# Antibody contacts on a RelE/ParE family toxin

One lysine stands out on this face of the target: it follows a proline, opens a helix and heads a run of positively charged side chains. The target is a bacterial RelE/ParE family toxin from a type II toxin-antitoxin system, and the binder is an antibody Fv.

Target sequence: MTYQIRIPKVVQKQLQKLKEPTRQRILDSLRQMQEQPRFGNAIKMKNSEGYRLRVGDYRVLYDIDDAAQVVTIRRVAHRRDVYRAP

Starting design: VH: QVQLVQSGAEVKKPGSSVKVSCKASGGTFEVLNFSWVRQAPGQGLEYLGWILPVIDEKKYNEKFKGRVTITADKSTSTAYMELSSLRSEDTAVYYCAREDFGEETDEELMYWGQGTMVTVSS VL: DVVMTQSPLSLPVTLGQPASISCRSSQSVLDEYGNTELYWFQQRPGQSPRRLIYKVSNRASGVPDRFSGSGSGTDFTLKISRVEAEDVGVYYCMQDAQIPYTFGQGTKLEIK

The two are predicted to dock like this:
């Protein structure tokens, strides 16, 4: 029913470095994933495992484990940076 | 810059509960985890659990088998740890700690509260 | 749980002399990003702990350069090149690669 959101330390750092209001918009989207991990403008990525959510110029990359009911946030970054190694 | 101020010392009887607060100032409360660590007199550090307030993600040390409850209140920037079914072995100083990151560096920071002495005696 | 084992548990040192503390983990302390999540803390008498070293070898802000961390795999070392009176206290290694986070037993450093 409700998914748990897992946010690794690397991603916690990425979130801390965001500026308002972008940070709050991303946090609100993460809360929505708890109820519906495939909501809105989330896109299943074609050439990799997982999903991408668009929030303004930022992207949230994440994985969904339906059996465990867990969403893992893998990366939060500006669209120009999101596919580079952290 | 980041400060963690904990509630005052408590004396409790076996079988009761205690709730320790940790008020944070500075930094971004929601996006960083808060950890709870305890230290019995003359003993080492023992991890209890943590919370990431933004999504209410929690992990506990299974040693405590559900006796520990960790919560956070965004509106007051306060984390809480409640320990139930207290035993004499739970007599310890309870610390909250918060991870942070340097604003202009990749430095990892960690801040500790002043500690809260909880004494369990009959 | 990952067991962290420190040695020695008691370390009397003459002022100005070096000190070395060993920490061994019972299993890997690498996270999913390849970081080695091994930390060192100092607790001076009557004070809260403070972090000295993060991710094996990085000194935290305000930590003197006489402190250094090293190691790889499951074997790690904290060194103090010249012990000063203010270094008296208990030193803990800690891992946070796996839940629950676990600490070593502590090494009590004293001046002879």
């Amino acid at each position: 029913m409700t998914y748990q959101i897992r946010i690794p330390k690397v991603v916690q750092k990425q979130l801390q470095k965001l500026k308002e209001p972008t940070r709050q918009r991303i946090l609100d989207s993460l809360r929505q994933m708890q109820e519906q991990p495939r909501f809105g403008n989330a896109i299943k990525m074609k050439n990799s495992e997982g999903y991408r959510l668009r929030v303004g110029d930022y992207r949230v990359l994440y994985d969904i484990d339906d059996a465990a009911q867990v969403v893992t946030i893998r990366r939060v970054a500006h669209r120009r940076d999101v596919y580079r190694a952290p | 810059q980041v400060q963690l101020v904990q509630s005052g010392a408590e004396v409790k009887k076996p079988g009761s509960s205690v709730k320790v607060s940790c008020k944070a100032s500075g930094g971004t409360f929601e996006v960083l985890n808060f950890s709870w660590v305890r230290q019995a007199p003359g003993q080492g550090l023992e991890y209890l659990g943590w919370i990431l307030p933004v999504i209410d993600e929690k992990k506990y040390n299974e040693k405590f088998k559900g006796r520990v409850t960790i919560t956070a209140d965004k509106s007051t920037s306060t984390a809480y740890m409640e320990l139930s079914s207290l035993r004499s072995e739970d007599t310890a100083v309870y610390y909250c700690a918060r991870e942070d990151f340097g604003e202009e560096t990749d430095e990892e920071l960690m801040y500790w509260g002043q500690g809260t002495m909880v004494t369990v005696s009959s | 749980d990952v067991v962290m084992t420190q040695s020695p548990l008691s370390l009397p040192v003459t002022l100005g002399q070096p000190a070395s503390i060993s920490c061994r983990s019972s299993q890997s302390v690498l996270d999913e990003y390849g970081n080695t999540e091994l930390y060192w803390f100092q607790q001076r008498p009557g004070q809260s702990p403070r972090r000295l070293i993060y991710k094996v070898s990085n000194r935290a802000s305000g930590v003197p350069d006489r402190f250094s961390g090293s190691g790889s795999g499951t074997d790690f070392t904290l060194k103090i090149s010249r012990v000063e009176a203010e270094d008296v206290g208990v030193y803990y290694c800690m891992q946070d690669a796996q839940i629950p986070y676990t600490f070593g037993q502590g090494t009590k450093l004293e001046i002879k």

All structures and binding effects here are computed rather than measured, and they may be mistaken. HC and LC mark the binder's heavy and light chains, each numbered sequentially rather than by an antibody scheme.

## The heavy-chain loops

In trial 1, the HC I55V/G102D variant's affinity is estimated to be far higher than that of the starting design, which cannot be placed reliably on the target. HC V55, in CDR-H2, nestles against the hydrophobic target residues I5, I7 and L30, with a backbone hydrogen bond to target Q34. HC D102, in CDR-H3, makes no lasting contact. This points toward the valine, although the trial cannot separate the mutations. Both enter the running best.

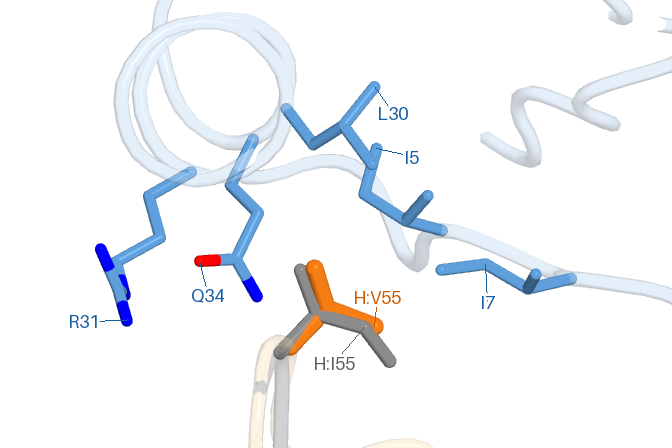
HC I55V is shown with the old side chain in gray, the new one in orange, and target I5, I7, L30 and Q34 in blue. Here and below, any dashes link polar atoms that lie close in one sampled model; the text counts only contacts that most of the models share.

Once HC E103T is introduced in trial 2, the predicted interaction strengthens. The glutamate forms a salt bridge with target K19, whereas threonine rests against target Q16 and K17. A compact, neutral side chain may suit this helix surface better, even though HC N33 loses its hydrogen bond to target Q12. The mutation is kept.

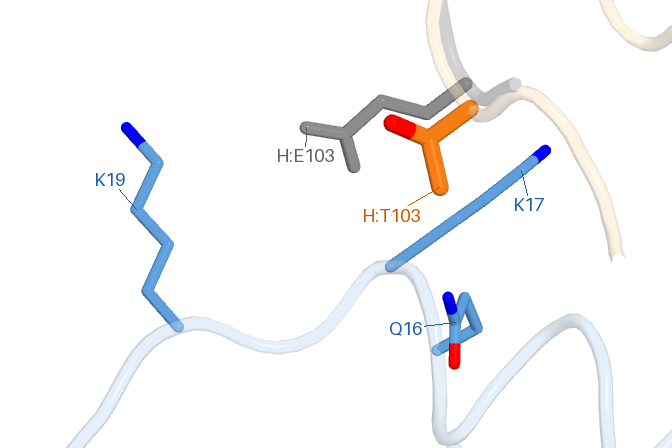
HC E103T is shown beside target Q16, K17 and K19.

## Around target K9

In trial 3, HC E99R/LC Y33A does not appreciably alter predicted binding. Arginine replaces a salt bridge to target K9 with a close approach of like charges. Alanine gives up the CDR-L1 tyrosine's contacts with target P8 and V10 and its hydrogen bond to the target R74 backbone. Salt bridges to target R6 and K13 also disappear. New contacts from HC T28 to target R23 and from HC E30 to target L27 may compensate, but they hardly explain such tolerance. Neither mutation is kept.

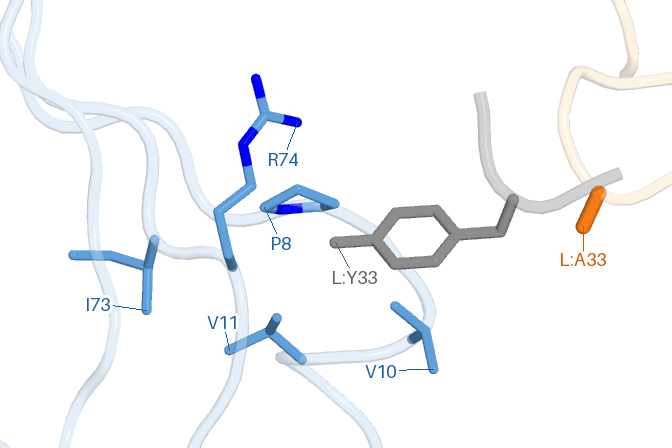
LC Y33A is shown with target P8, V10 and R74.

## CDR-H2 and the hydrophobic patch

In trial 4, HC T28Y/V55I sharply lowers computed binding. At HC 28, threonine only grazes the target, while tyrosine lies against target R23 and hydrogen-bonds to target E20. Isoleucine at HC 55 loses the valine's contact with target L30, and the salt bridge from HC D106 to target K17 breaks. A poorer fit of isoleucine would agree with trial 1, though the tyrosine may share responsibility. The running best stands.

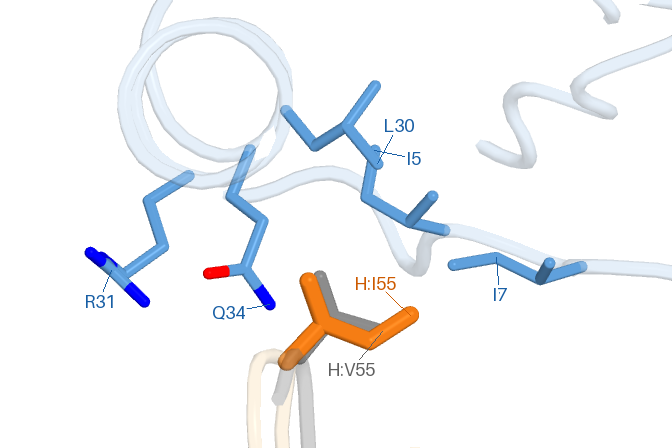
HC V55I is shown among target I5, I7, L30 and Q34.

In trial 5, the HC V54K/LC E32D variant's estimated affinity is far below that of the running best. HC V54 ordinarily touches target L27 and makes a backbone hydrogen bond to target R31, while LC E32 pairs with target R6 and R74. The variant has no dependable modelled position. Lysine puts a charge beside a hydrophobic residue and aspartate shortens the acid's reach, so either could be costly. Both are dropped.

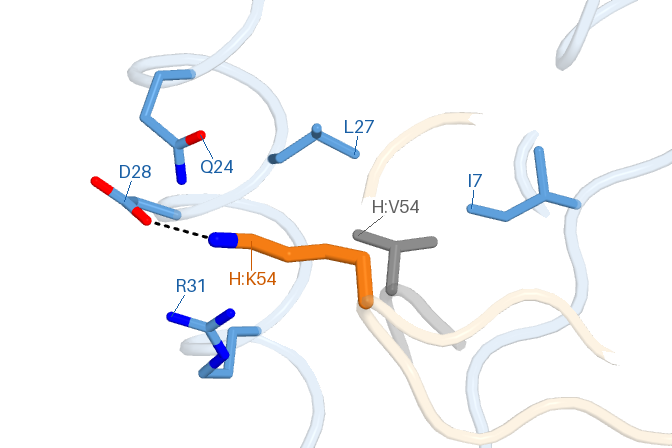
HC V54K is shown near target L27, D28 and R31.

With HC V55L in trial 6, the modelled interaction weakens. Leucine retains the valine's contacts and also reaches target R31, so lost contacts cannot be the explanation. This single mutation suggests that the patch accommodates a small side chain more comfortably than a longer one. Valine stays.

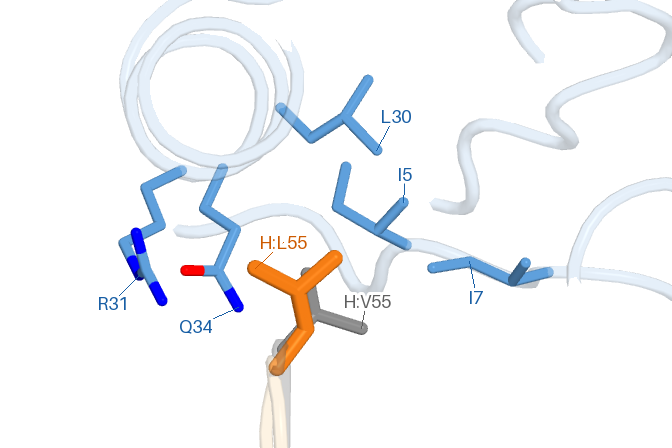
HC V55L is shown with target I5, I7, L30 and R31.

In trial 7, HC V55F/D56Q reduces predicted binding. Phenylalanine spreads beyond the valine's hydrophobic partners onto target R31 and Q34, and the backbone hydrogen bond moves from target Q34 to Q4. HC 56 only brushes target Q4, whether as aspartate or glutamine. The ring may displace the loop, though its effect is not isolated. The running best is unchanged.

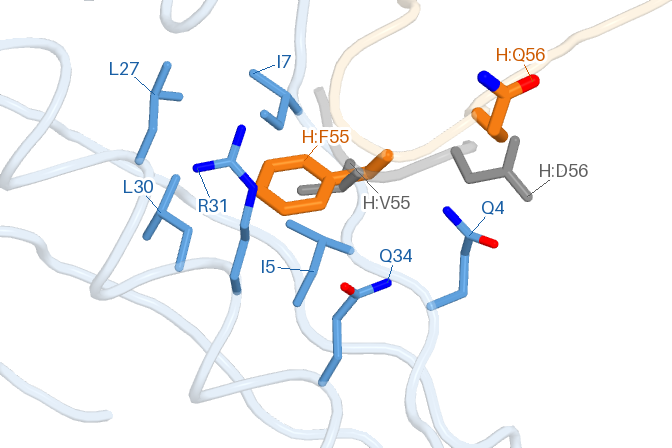
HC V55F/D56Q is shown with target Q4, I5, I7, L30 and Q34.

## The target's first strand and its neighbors

In trial 8, HC E57R raises computed binding. Both side chains lie against target R6, but arginine lacks the glutamate's hydrogen bond to the target I7 backbone. Elsewhere, HC N33 regains its hydrogen bond to target Q12, HC L52 leaves that residue, and LC Y33 loses its bond to target R74. These contacts do not readily explain the gain, especially with one arginine beside another. HC R57 is carried forward.

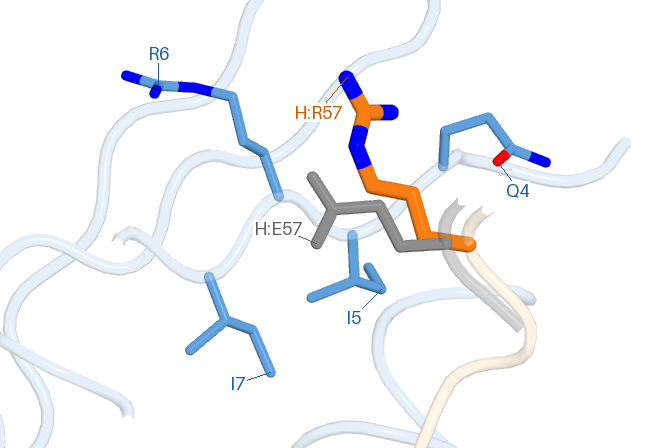
HC E57R is shown alongside target Q4, I5, R6 and I7.

In trial 9, the HC V55I/LC Y101W variant's affinity is estimated to be much lower than that of the running best. Isoleucine trades the valine's contact with target I7 for packing against target R31 and Q34, and HC V31 separates from target L15. In CDR-L3, tryptophan loses the tyrosine's faint contact with target K9. Isoleucine at HC 55 again accompanies a large decline, though again with a second mutation. Neither is retained.

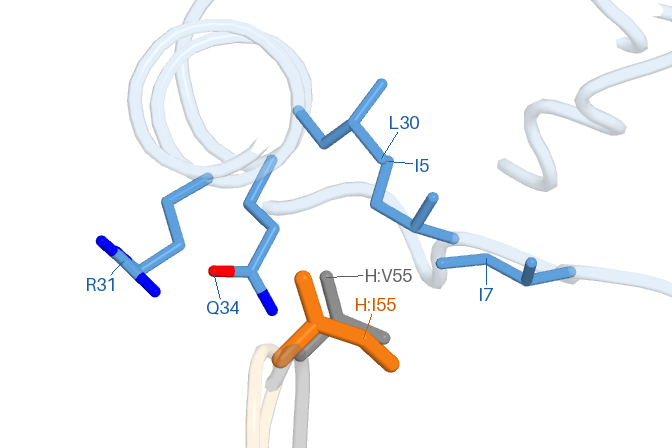
HC V55I is shown with target I5, I7, L30, R31 and Q34.

## The helix face at target Q16 and K17

Once HC T103Y/D106R is introduced in trial 10, the predicted interaction weakens. Tyrosine keeps the threonine's contact with target K17 but not with target Q16. Arginine abolishes the aspartate's salt bridge to target K17 and finds no steady partner. Reversing a charge beside this lysine plausibly contributes, and the pair is set aside.

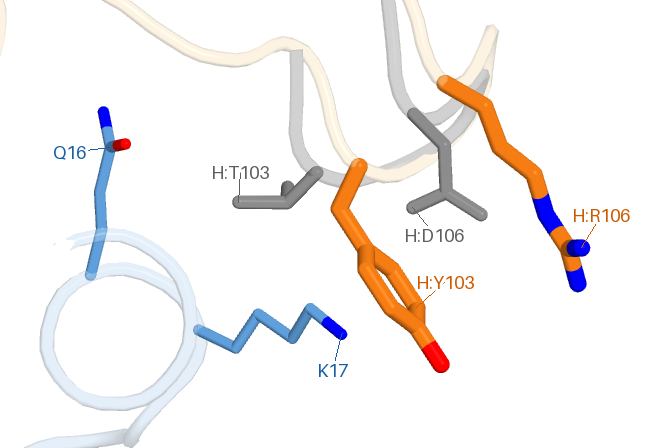
HC T103Y/D106R is shown beside target Q16 and K17.

In trial 11, HC L32Y/LC A60L boosts modelled binding. The CDR-H1 leucine only skims target Q12 and Q16, whereas tyrosine settles against target Q16. Hydrogen bonds form from the HC V31 backbone to target Q16 and from HC T28 to target R23, and HC L52 returns to target Q12. In exchange, HC N33 and D100 lose hydrogen bonds, and HC V55 leaves target I7. LC 60 has no stable target contact in either form, making the tyrosine the likelier, but unproven, contributor. Both mutations join the running best.

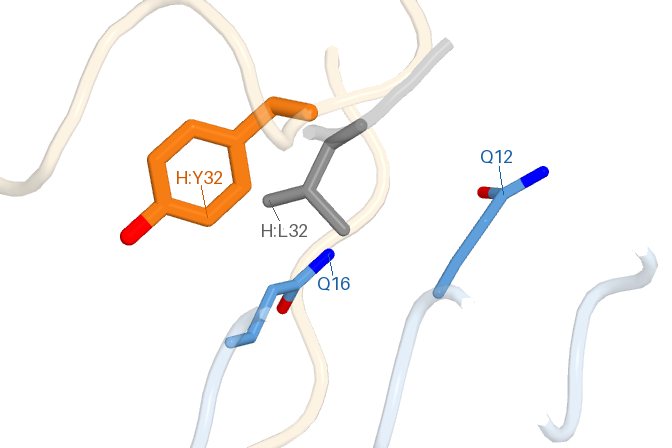
HC L32Y is shown with target Q12 and Q16.

## CDR-H2 and CDR-H3 across the site

In trial 12, HC R57E/D100Q keeps predicted binding about steady. Glutamate stays against target R6 and restores the hydrogen bond to the target I7 backbone, while HC 100 remains at the fringe of target Q16. Given trial 8, either glutamine offsets the reversion or arginine's advantage depends on its surroundings. The running best keeps HC R57 and D100.

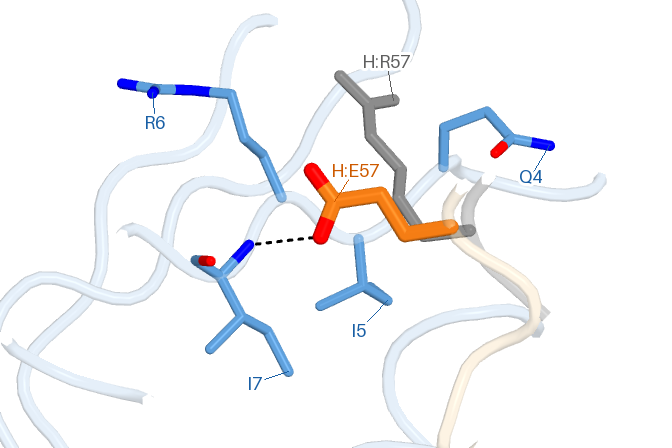
HC R57E is shown alongside target Q4, I5, R6 and I7.

In trial 13, the HC D100F variant's estimated affinity is lower than that of the running best. Phenylalanine loses even the aspartate's glancing contact with target Q16. The salt bridge from HC D106 to target K17 gives way to one from HC E108 to target K13, suggesting that the ring rearranges CDR-H3 without finding a surface to cover. Aspartate stays.

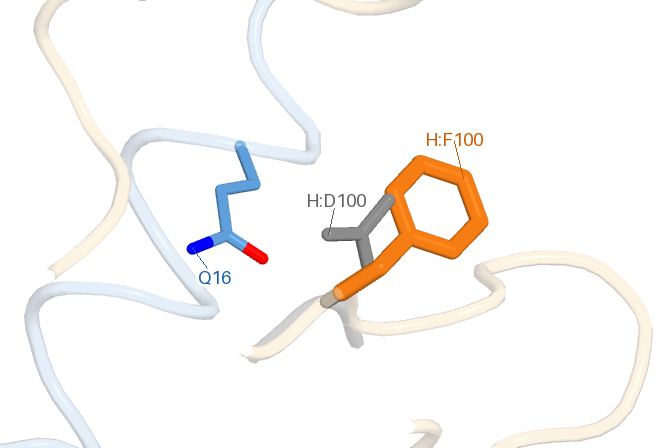
HC D100F is shown near target Q16.

With HC V55W/T103E in trial 14, the computed interaction weakens greatly. Beforehand, valine sits against target I5, L30 and Q34, and threonine against target K17. Afterward, no reliable arrangement of the complex emerges. Tryptophan probably overfills the patch, and glutamate undoes the favorable mutation of trial 2. Both are rejected.

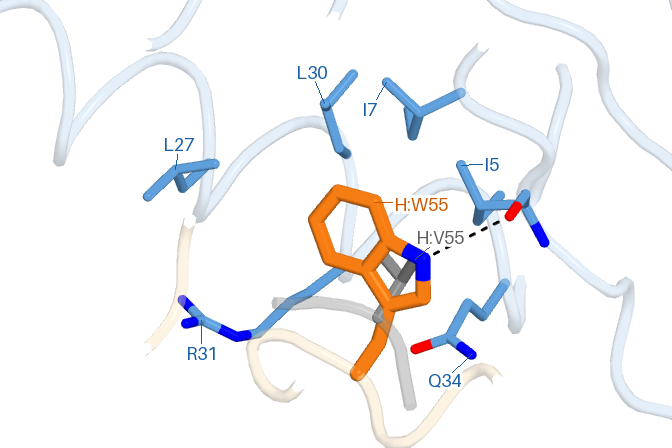
HC V55W is shown among target I5, I7, L27, L30 and Q34.

## Around target R6 and R74

In trial 15, HC D56G/LC E32Y reduces predicted binding. Tyrosine removes the glutamate's salt bridges to target R6 and R74 and makes no lasting contact of its own. HC 56 has no steady partner before or after. Lost charge pairing is the simplest inference, although glycine could also loosen CDR-H2. Neither mutation is kept.

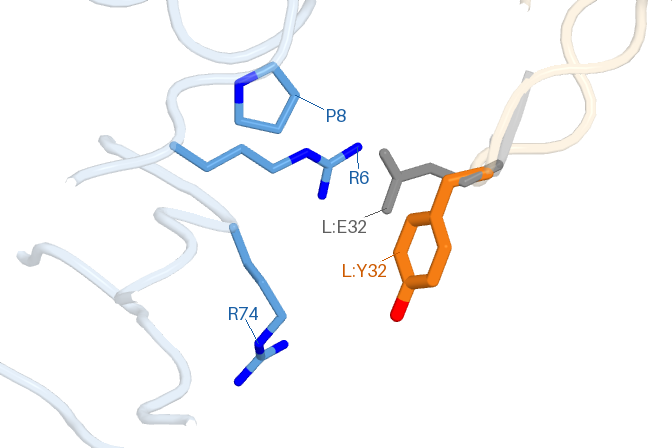
LC E32Y is shown with target R6, P8 and R74.

## The whole interface

The best design overall comes from trial 11. It carries HC L32Y/I55V/E57R/G102D/E103T and LC A60L, and is predicted to bind far better than the starting design.

Final design: VH: QVQLVQSGAEVKKPGSSVKVSCKASGGTFEVYNFSWVRQAPGQGLEYLGWILPVVDRKKYNEKFKGRVTITADKSTSTAYMELSSLRSEDTAVYYCAREDFDTETDEELMYWGQGTMVTVSS VL: DVVMTQSPLSLPVTLGQPASISCRSSQSVLDEYGNTELYWFQQRPGQSPRRLIYKVSNRLSGVPDRFSGSGSGTDFTLKISRVEAEDVGVYYCMQDAQIPYTFGQGTKLEIK

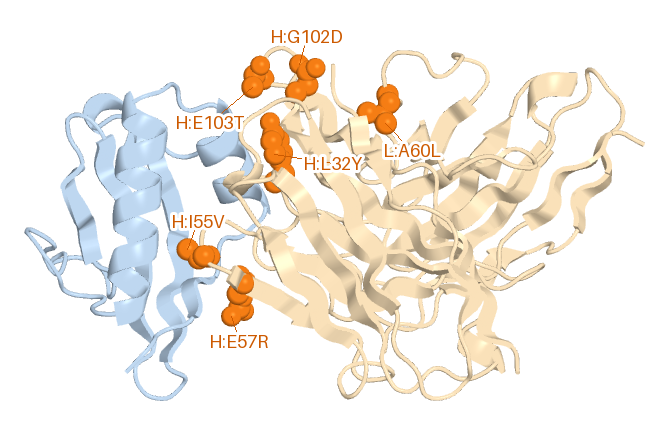
The final complex is shown with the target in pale blue, the binder in pale orange and the side chains that differ from the start as orange spheres.

The predictions favor compact hydrophobic side chains against target I5, L27 and L30, supplied by valines at HC 54 and 55. Every larger residue tried at HC 55 accompanies weaker predicted binding, though only leucine is tested alone. Along the helix from target K9 to K17, HC V31, Y32, F101 and T103 provide the close packing, with threonine preferred to glutamate at HC 103. Arginine is favored at HC 57, although perhaps not in every background.

Acidic side chains meet the target's positive charges: LC E32 pairs with target R6 and R74, HC D106 with target K17, and HC E30 with target R31. HC E99, LC E37 and LC D96 surround target K9, though replacing HC E99 together with LC Y33 is tolerated. The predictions argue against extra bulk at HC 55 and phenylalanine at HC 100. Less certainly, because the evidence comes from paired mutations, they also disfavor lysine at HC 54, shortening or removing the acid at LC 32, and reversing the charge at HC 106.